A nanobody against a STAS domain protein from Acetobacteraceae

The surface this nanobody covers is mostly helical, with loops at its edges. It belongs to a STAS domain-containing protein from Acetobacteraceae, and it mixes leucines and other nonpolar side chains with glutamines, glutamates and arginines.

Target sequence: MSTTGSNPAAHCVRLHGRLTIATVQDSRNTLLEALRGSPAVELDCDGGTAFDIAFVQLLESARALAQRDGIGLSLRQPVPPPLAAILAEGGFRDWTSPVERSAA

Starting nanobody: QVQLVESGGGLVQPGGSLRLSCAASRSLSEFSTVGWYRQAPGKERESVASHNSLGRIEYADSVKGRFTISRDNAKNTVYLQMNSLKPEDTAVYYCTTFDSSTLGFSWGQGTQVTVSS

Co-folded model of the target and the binder:
């Protein structure tokens, strides 16, 4: 059973449930496995029910790793509104669409 | 696999200052993010300050202008300078890291900060 399905440009990784400090190790395991197994990863957070700054810190750390290793990493747009709010308030707007960043 | 040891907490009057230190058992260059979290009684843990390898430094809104994160790579130590302390800053403060290779999240046992007259 292949996790690389019908998207040859990027491997889509879906996260579900609480994506917070309480679950950050599980989210890390999933994201790290994807980054080590694929040259391009798209992270889909639509299944997330809660988010906090720890999840964003994980994303920032993953981006640093991806940049170092030449791996593509992106968030599927649009991100869930609660995550978008945390990203906007904290100045992490480079995770959202360029049109939204331009309007701000 | 990293040991983080916080120190510098204590009892201080409102308006006072404290400097927290966090000694890491490995080189700070091995972490993509270093930072500080805190947990007040009956509250969820919250990020206070962070500094990542992309050059980003972030502070919680409640501490901006009062707290400063810094690091000394030669001593493998992360600092949090806390000025103009308020009773609402009372919490256990934890040093935190994300490993640059594994993205592993770690924190120490914490140091108590109590701001009271």
């Amino acid at each position: 059973m292949s996790t690389t399905g019908s998207n040859p440009a990027a491997h889509c990784v879906r996260l579900h449930g609480r994506l917070t400090i309480a679950t950050v190790q599980d989210s890390r395991n999933t994201l790290l496995e994807a980054l080590r197994g694929s040259p391009a990863v798209e992270l889909d957070c639509d299944g997330g029910t809660a988010f906090d700054i720890a999840f964003v810190q994980l994303l920032e750390s993953a981006r640093a790793l991806a940049q170092r290793d030449g791996i593509g990493l992106s968030l599927r747009q649009p991100v869930p509104p609660p995550l978008a709010a945390i990203l906007a308030e904290g100045g992490f707007r480079d995770w959202t669409s360029p049109v939204e960043r331009s309007a701000a | 696999q990293v040991q983080l040891v916080e120190s510098g907490g204590g009892l201080v009057q409102p308006g006072g200052s404290l400097r927290l230190s966090c000694a890491a058992s490995r080189s700070l260059s091995e972490f993509s993010t270093v930072g500080w979290y805190r947990q007040a009684p009956g509250k969820e843990r919250e990020s206070v300050a962070s500094h990542n390898s992309l050059g980003r430094i972030e502070y919680a809104d409640s501490v901006k202008g009062r707290f400063t994160i810094s690091r000394d790579n030669a001593k493998n130590t992360v600092y949090l300078q806390m000025n103009s302390l308020k009773p609402e800053d009372t919490a256990v403060y934890y040093c935190t890291t994300f490993d640059s290779s594994t993205l592993g999240f770690s924190w120490g046992q914490g140091t108590q900060v109590t701001v009271s007259s």

Numbering runs sequentially along each chain, without an antibody scheme. At the start, the binder's CDR3 loop lies across target V24, R28, L32, L58 and L65, its CDR2 meets target E60 and F92, and its framework touches target I21 and Q57. All structures and outcomes here are computed predictions, not measurements. Each mutant is made from, and compared with, the best design so far, called the incumbent.

1. What happens with L54->I/S100->A, in CDR2 and CDR3? Result: predicted binding is about the same, and the incumbent stays. Position 54 loses its contact with target A64. Alanine keeps the hydrogen bond to target R68, which uses the binder's backbone and needs no serine hydroxyl.

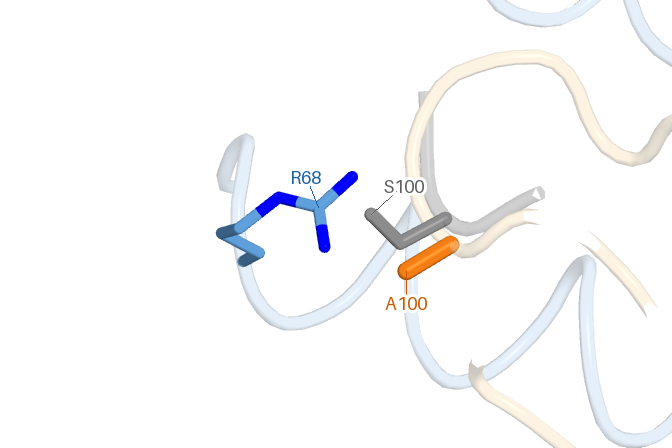
S100->A beside target R68, with the old side chain gray, the new one orange and target residues blue. Here and below, any dashes link polar atoms that lie close in one sampled model; the text counts only contacts that most of the models share.

2. How does S50->I fare in CDR2? Result: it is computed to be strongly unfavorable. Serine only grazes target Q57, whereas isoleucine presses against target I53, V56, Q57 and F92. Binder Y37 stops packing against that glutamine, suggesting that the added bulk disturbs its neighbors' fit.

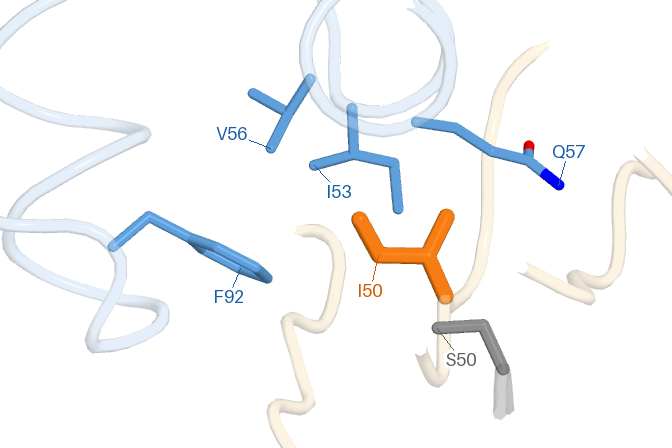
S50->I among target I53, V56, Q57 and F92.

3. What does F105->I do in CDR3? Result: it is predicted to strengthen binding, and this mutant becomes the incumbent. The smaller side chain keeps target V24 and gives up target I21. Binder L103 gains target L31, although binder F98 loses some packing. Removing the ring may let the loop settle more comfortably.

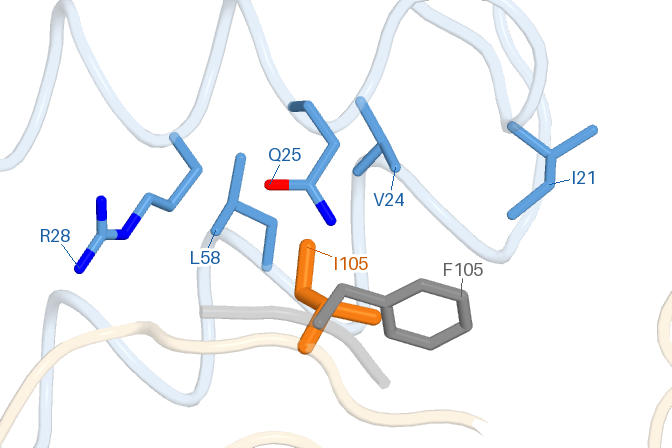
F105->I with target I21, V24, R28 and L58.

4. What about S32->K/I105->F, which puts a charge in CDR1 and a ring back in CDR3? Result: predicted binding is much weaker. Lysine loses serine's contact with target S61, phenylalanine touches target A54 as well as V24, and the whole nanobody shifts. The previous mutant implicates the ring, but the lysine's share is unknown.

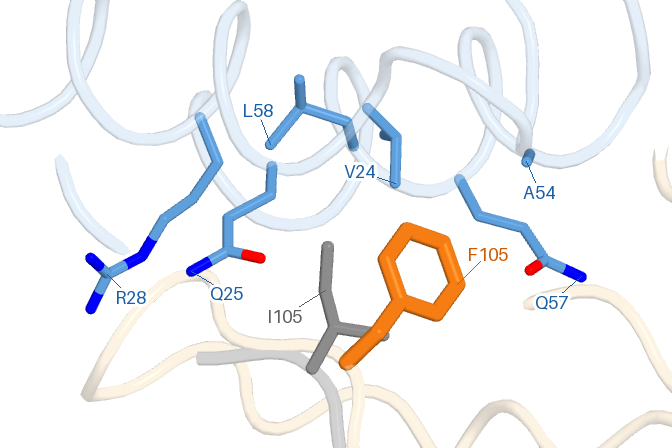
I105->F with target V24, A54, Q57 and L58.

5. How does L103->Q affect CDR3? Result: this is expected to be a much weaker binder. Leucine nestles among target R28, L31, L32, S61, A62 and L65, while the mutant cannot be placed reliably on the target. Burying a polar amide in this largely nonpolar pocket is probably costly.

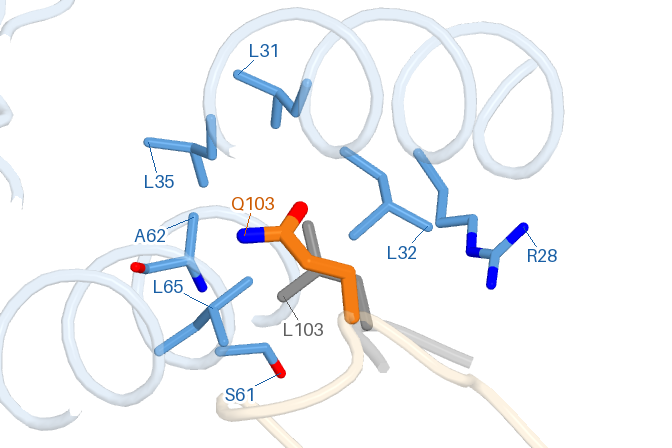
L103->Q, laid onto the incumbent's pose, near target L31, L32, A62 and L65.

6. What follows from T33->H/S50->L, in CDR1 and CDR2? Result: the pair is expected to hurt badly. Threonine rests against target Q57 and serine just brushes it, but no dependable binding arrangement emerges for the mutant. Crowding around that glutamine is plausible, though neither mutation is isolated.

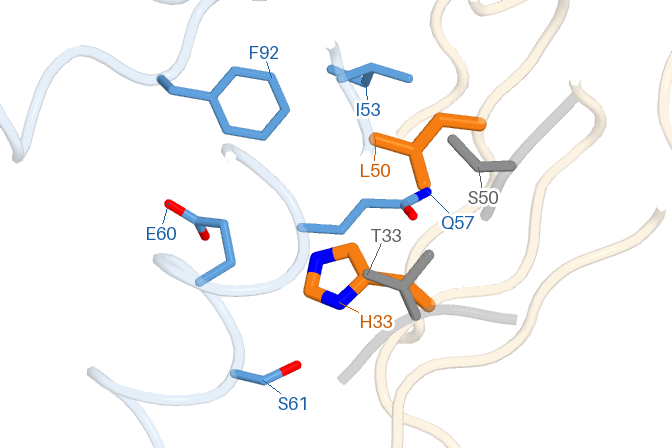
T33->H/S50->L with target I53, Q57, E60 and F92.

7. What does an aromatic ring do in CDR3, with L103->F? Result: it is predicted to weaken binding greatly. Phenylalanine retains leucine's partners and adds target L58, yet binder Y37 loses its packing on target A54 and its hydrogen bond to target Q57. The ring may fit only at the expense of the surrounding interface.

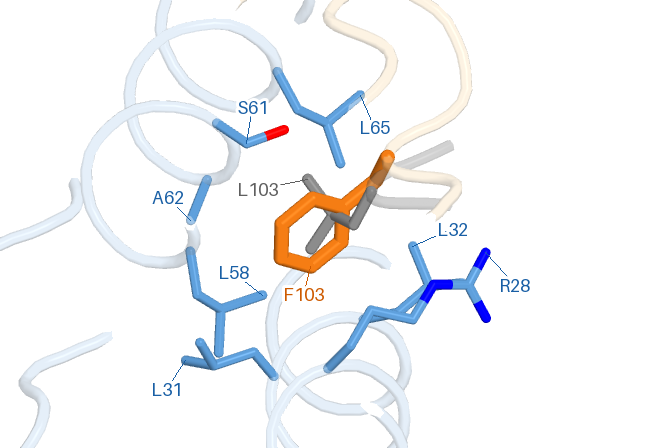
L103->F among target R28, L31, L32, L58 and L65.

8. What comes of D99->G/G104->A, both in CDR3? Result: predicted binding is essentially unchanged, and neither mutation is kept. Aspartate scarcely meets target S61, whereas the new glycine forms a backbone hydrogen bond to it. Position 104 only skims target R28 either way, and binder S100 loses its backbone bond to target R68.

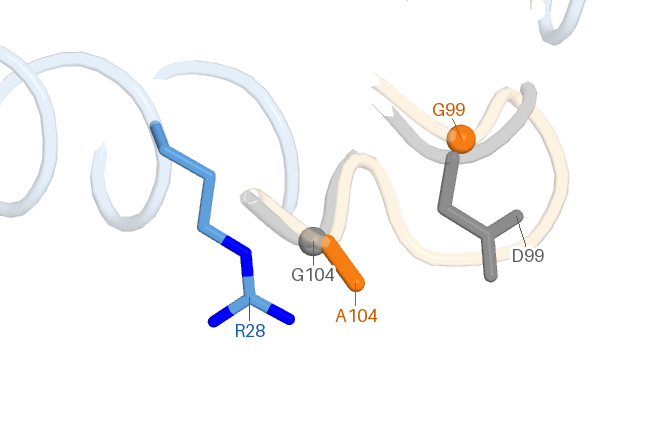
D99->G/G104->A near target R28.

9. How does S32->L/L103->D fare, across CDR1 and CDR3? Result: it is computed to be highly unfavorable. In the incumbent, serine touches target S61 and leucine fills the pocket, but the mutant's placement is too uncertain to assign contacts. Burying a carboxylate is the likely problem, although the pair cannot establish that.

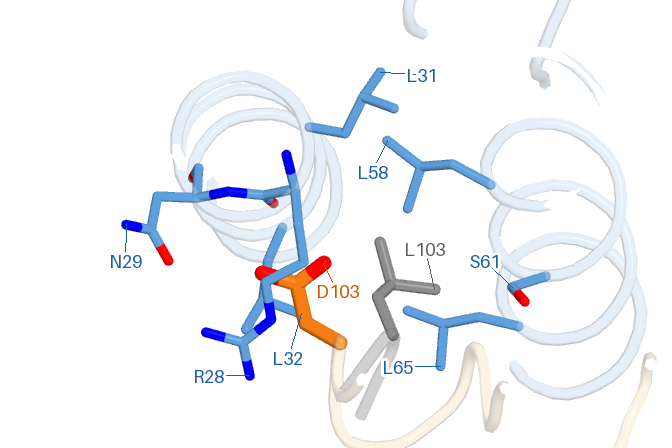
L103->D, laid onto the incumbent's pose, near target R28, L31, L32 and L65.

10. And S100->P/L103->Q, within CDR3? Result: predicted binding is far weaker. No trustworthy complex emerges to compare with serine's backbone bond to target R68 and leucine's pocket contacts. The glutamine alone already brings a large predicted loss, so proline's effect cannot be read.

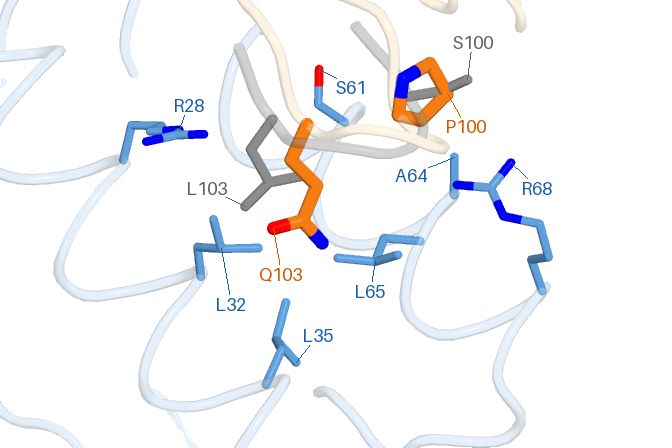
S100->P/L103->Q, laid onto the incumbent's pose, near target L32, L65 and R68.

11. What does F98->K do, near the start of CDR3? Result: it is expected to hurt severely. The ring lies against target Q57 and L58, and with lysine the nanobody finds no convincing position. A flexible, charged chain is probably a poor substitute for that broad nonpolar face.

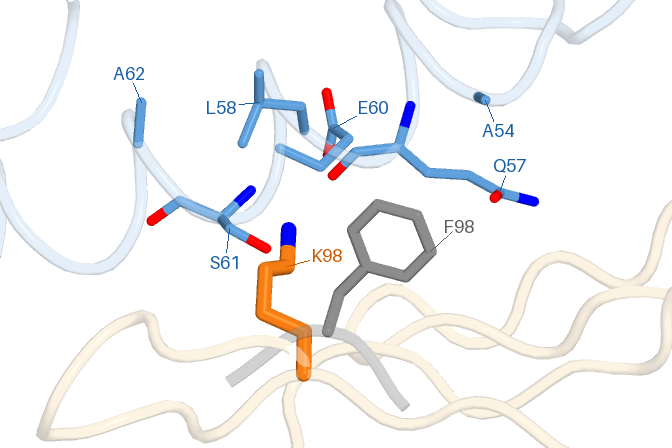
F98->K, laid onto the incumbent's pose, near target Q57, L58 and S61.

12. What happens with L54->D/I105->P, in CDR2 and CDR3? Result: this is expected to be a stronger binder, and both mutations pass into the new incumbent. Position 54 has no stable target contact before or after, and proline keeps isoleucine's contact with target V24. Binder S100 trades its backbone bond to target R68 for packing on target A64 and L65, while binder L103 gains target L58. Proline may usefully restrain the loop, but the aspartate could also contribute.

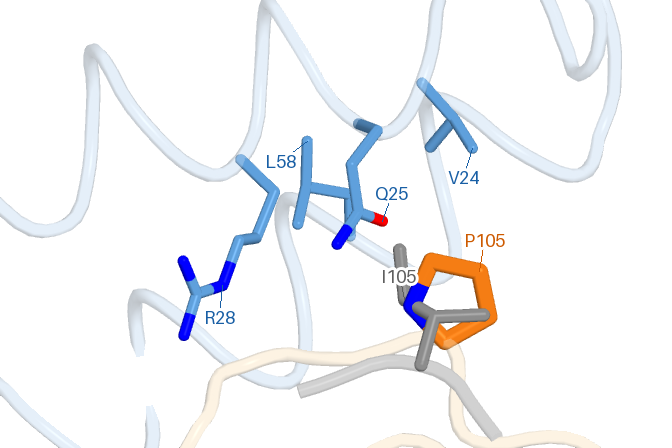
I105->P with target V24, Q25, R28 and L58.

13. How does L103->M fare in CDR3? Result: predicted binding is weaker. Methionine keeps most of leucine's contacts and reaches target L35, but stops packing on target S61. Binder R56 also comes close to the like-charged target R63. The longer, more flexible chain may match the pocket less well.

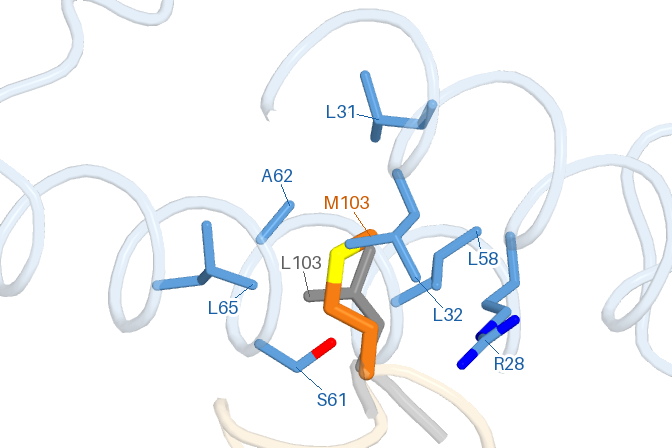
L103->M among target L31, L32, L58, S61 and L65.

14. What about T33->R/L103->Y, in CDR1 and CDR3? Result: the pair is predicted to weaken binding sharply. Threonine lies against target Q57 and leucine occupies the pocket, while their replacements yield no reliable complex. Both are larger and more polar, so either could be responsible.

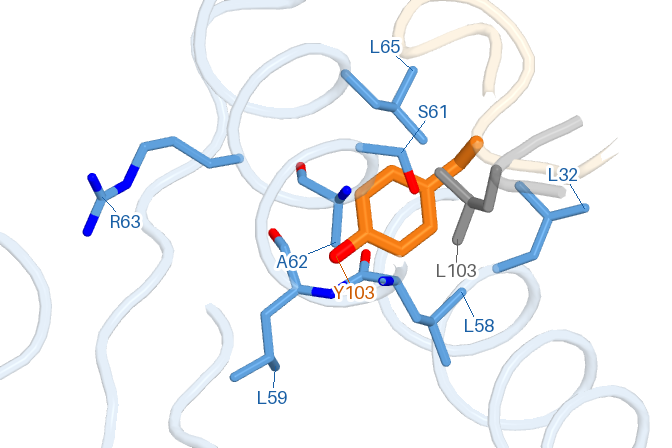
L103->Y, laid onto the incumbent's pose, near target L32, L58, A62 and L65.

15. What follows from S32->L/S100->Q, in the same two loops? Result: it is computed to be unfavorable. Binder position 32 moves its contact from target S61 to A64. Glutamine still packs on target A64 and L65 but lacks serine's hydrogen bond to target R68, and binder L103 loses target L31. Those losses may explain the outcome, without identifying which mutation causes it.

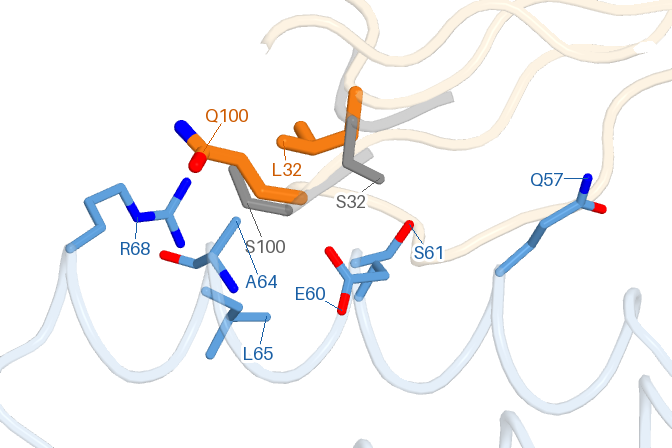
S32->L/S100->Q with target S61, A64, L65 and R68.

16. How does S32->L/G104->Q fare, again in CDR1 and CDR3? Result: predicted binding stays about level, and the incumbent remains. Binder position 32 exchanges target S61 for E60. Where glycine hardly reaches the target, glutamine hydrogen-bonds to target Q25 and R28. Binder Y37 loses its bond to target Q57 and binder S100 loses packing, so gains and losses may cancel.

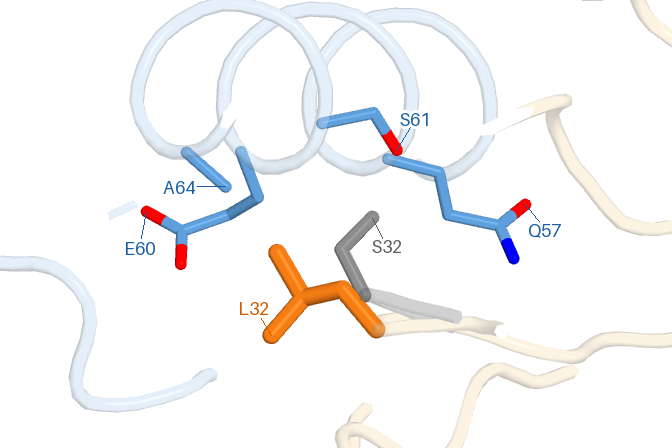
S32->L with target Q57, E60, S61 and A64.

The best design overall is mutant 12, which carries L54->D/F105->P relative to the start and is predicted to bind much more strongly than the starting nanobody.

Final nanobody: QVQLVESGGGLVQPGGSLRLSCAASRSLSEFSTVGWYRQAPGKERESVASHNSDGRIEYADSVKGRFTISRDNAKNTVYLQMNSLKPEDTAVYYCTTFDSSTLGPSWGQGTQVTVSS

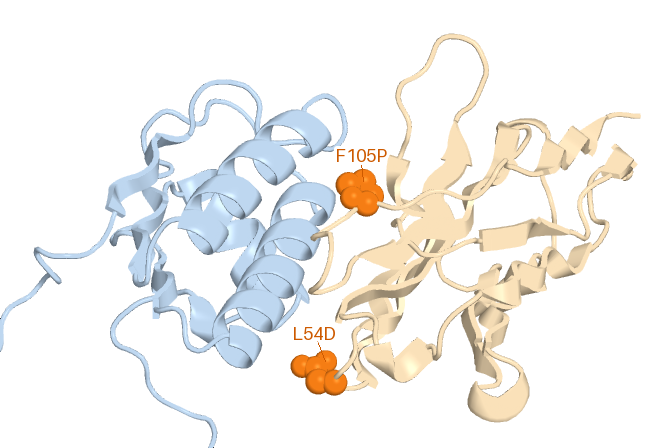
The final complex, with the target pale blue, the binder pale orange and the side chains of L54->D/F105->P as orange spheres.

What does this target want from a binder? The predictions favor leucine at binder position 103, in the pocket lined by target L31, L32, L58, A62 and L65. They favor keeping phenylalanine at 98 against target Q57 and L58, and a compact nonpolar residue at 105 against target V24, in the best design a proline accompanied by aspartate at 54. Around this core they favor small polar side chains, with binder T33 and S50 beside target Q57 and binder S100 beside target R68. Framework Y37 and W107 cover target I21, though no mutant tests them.

The predictions argue against polar, charged or aromatic residues at binder position 103, where even methionine falls short. They also disfavor lysine at 98, phenylalanine at 105 and added bulk at 50. Extra contacts alone are a poor guide here, since a larger side chain can touch more of the target and still weaken predicted binding.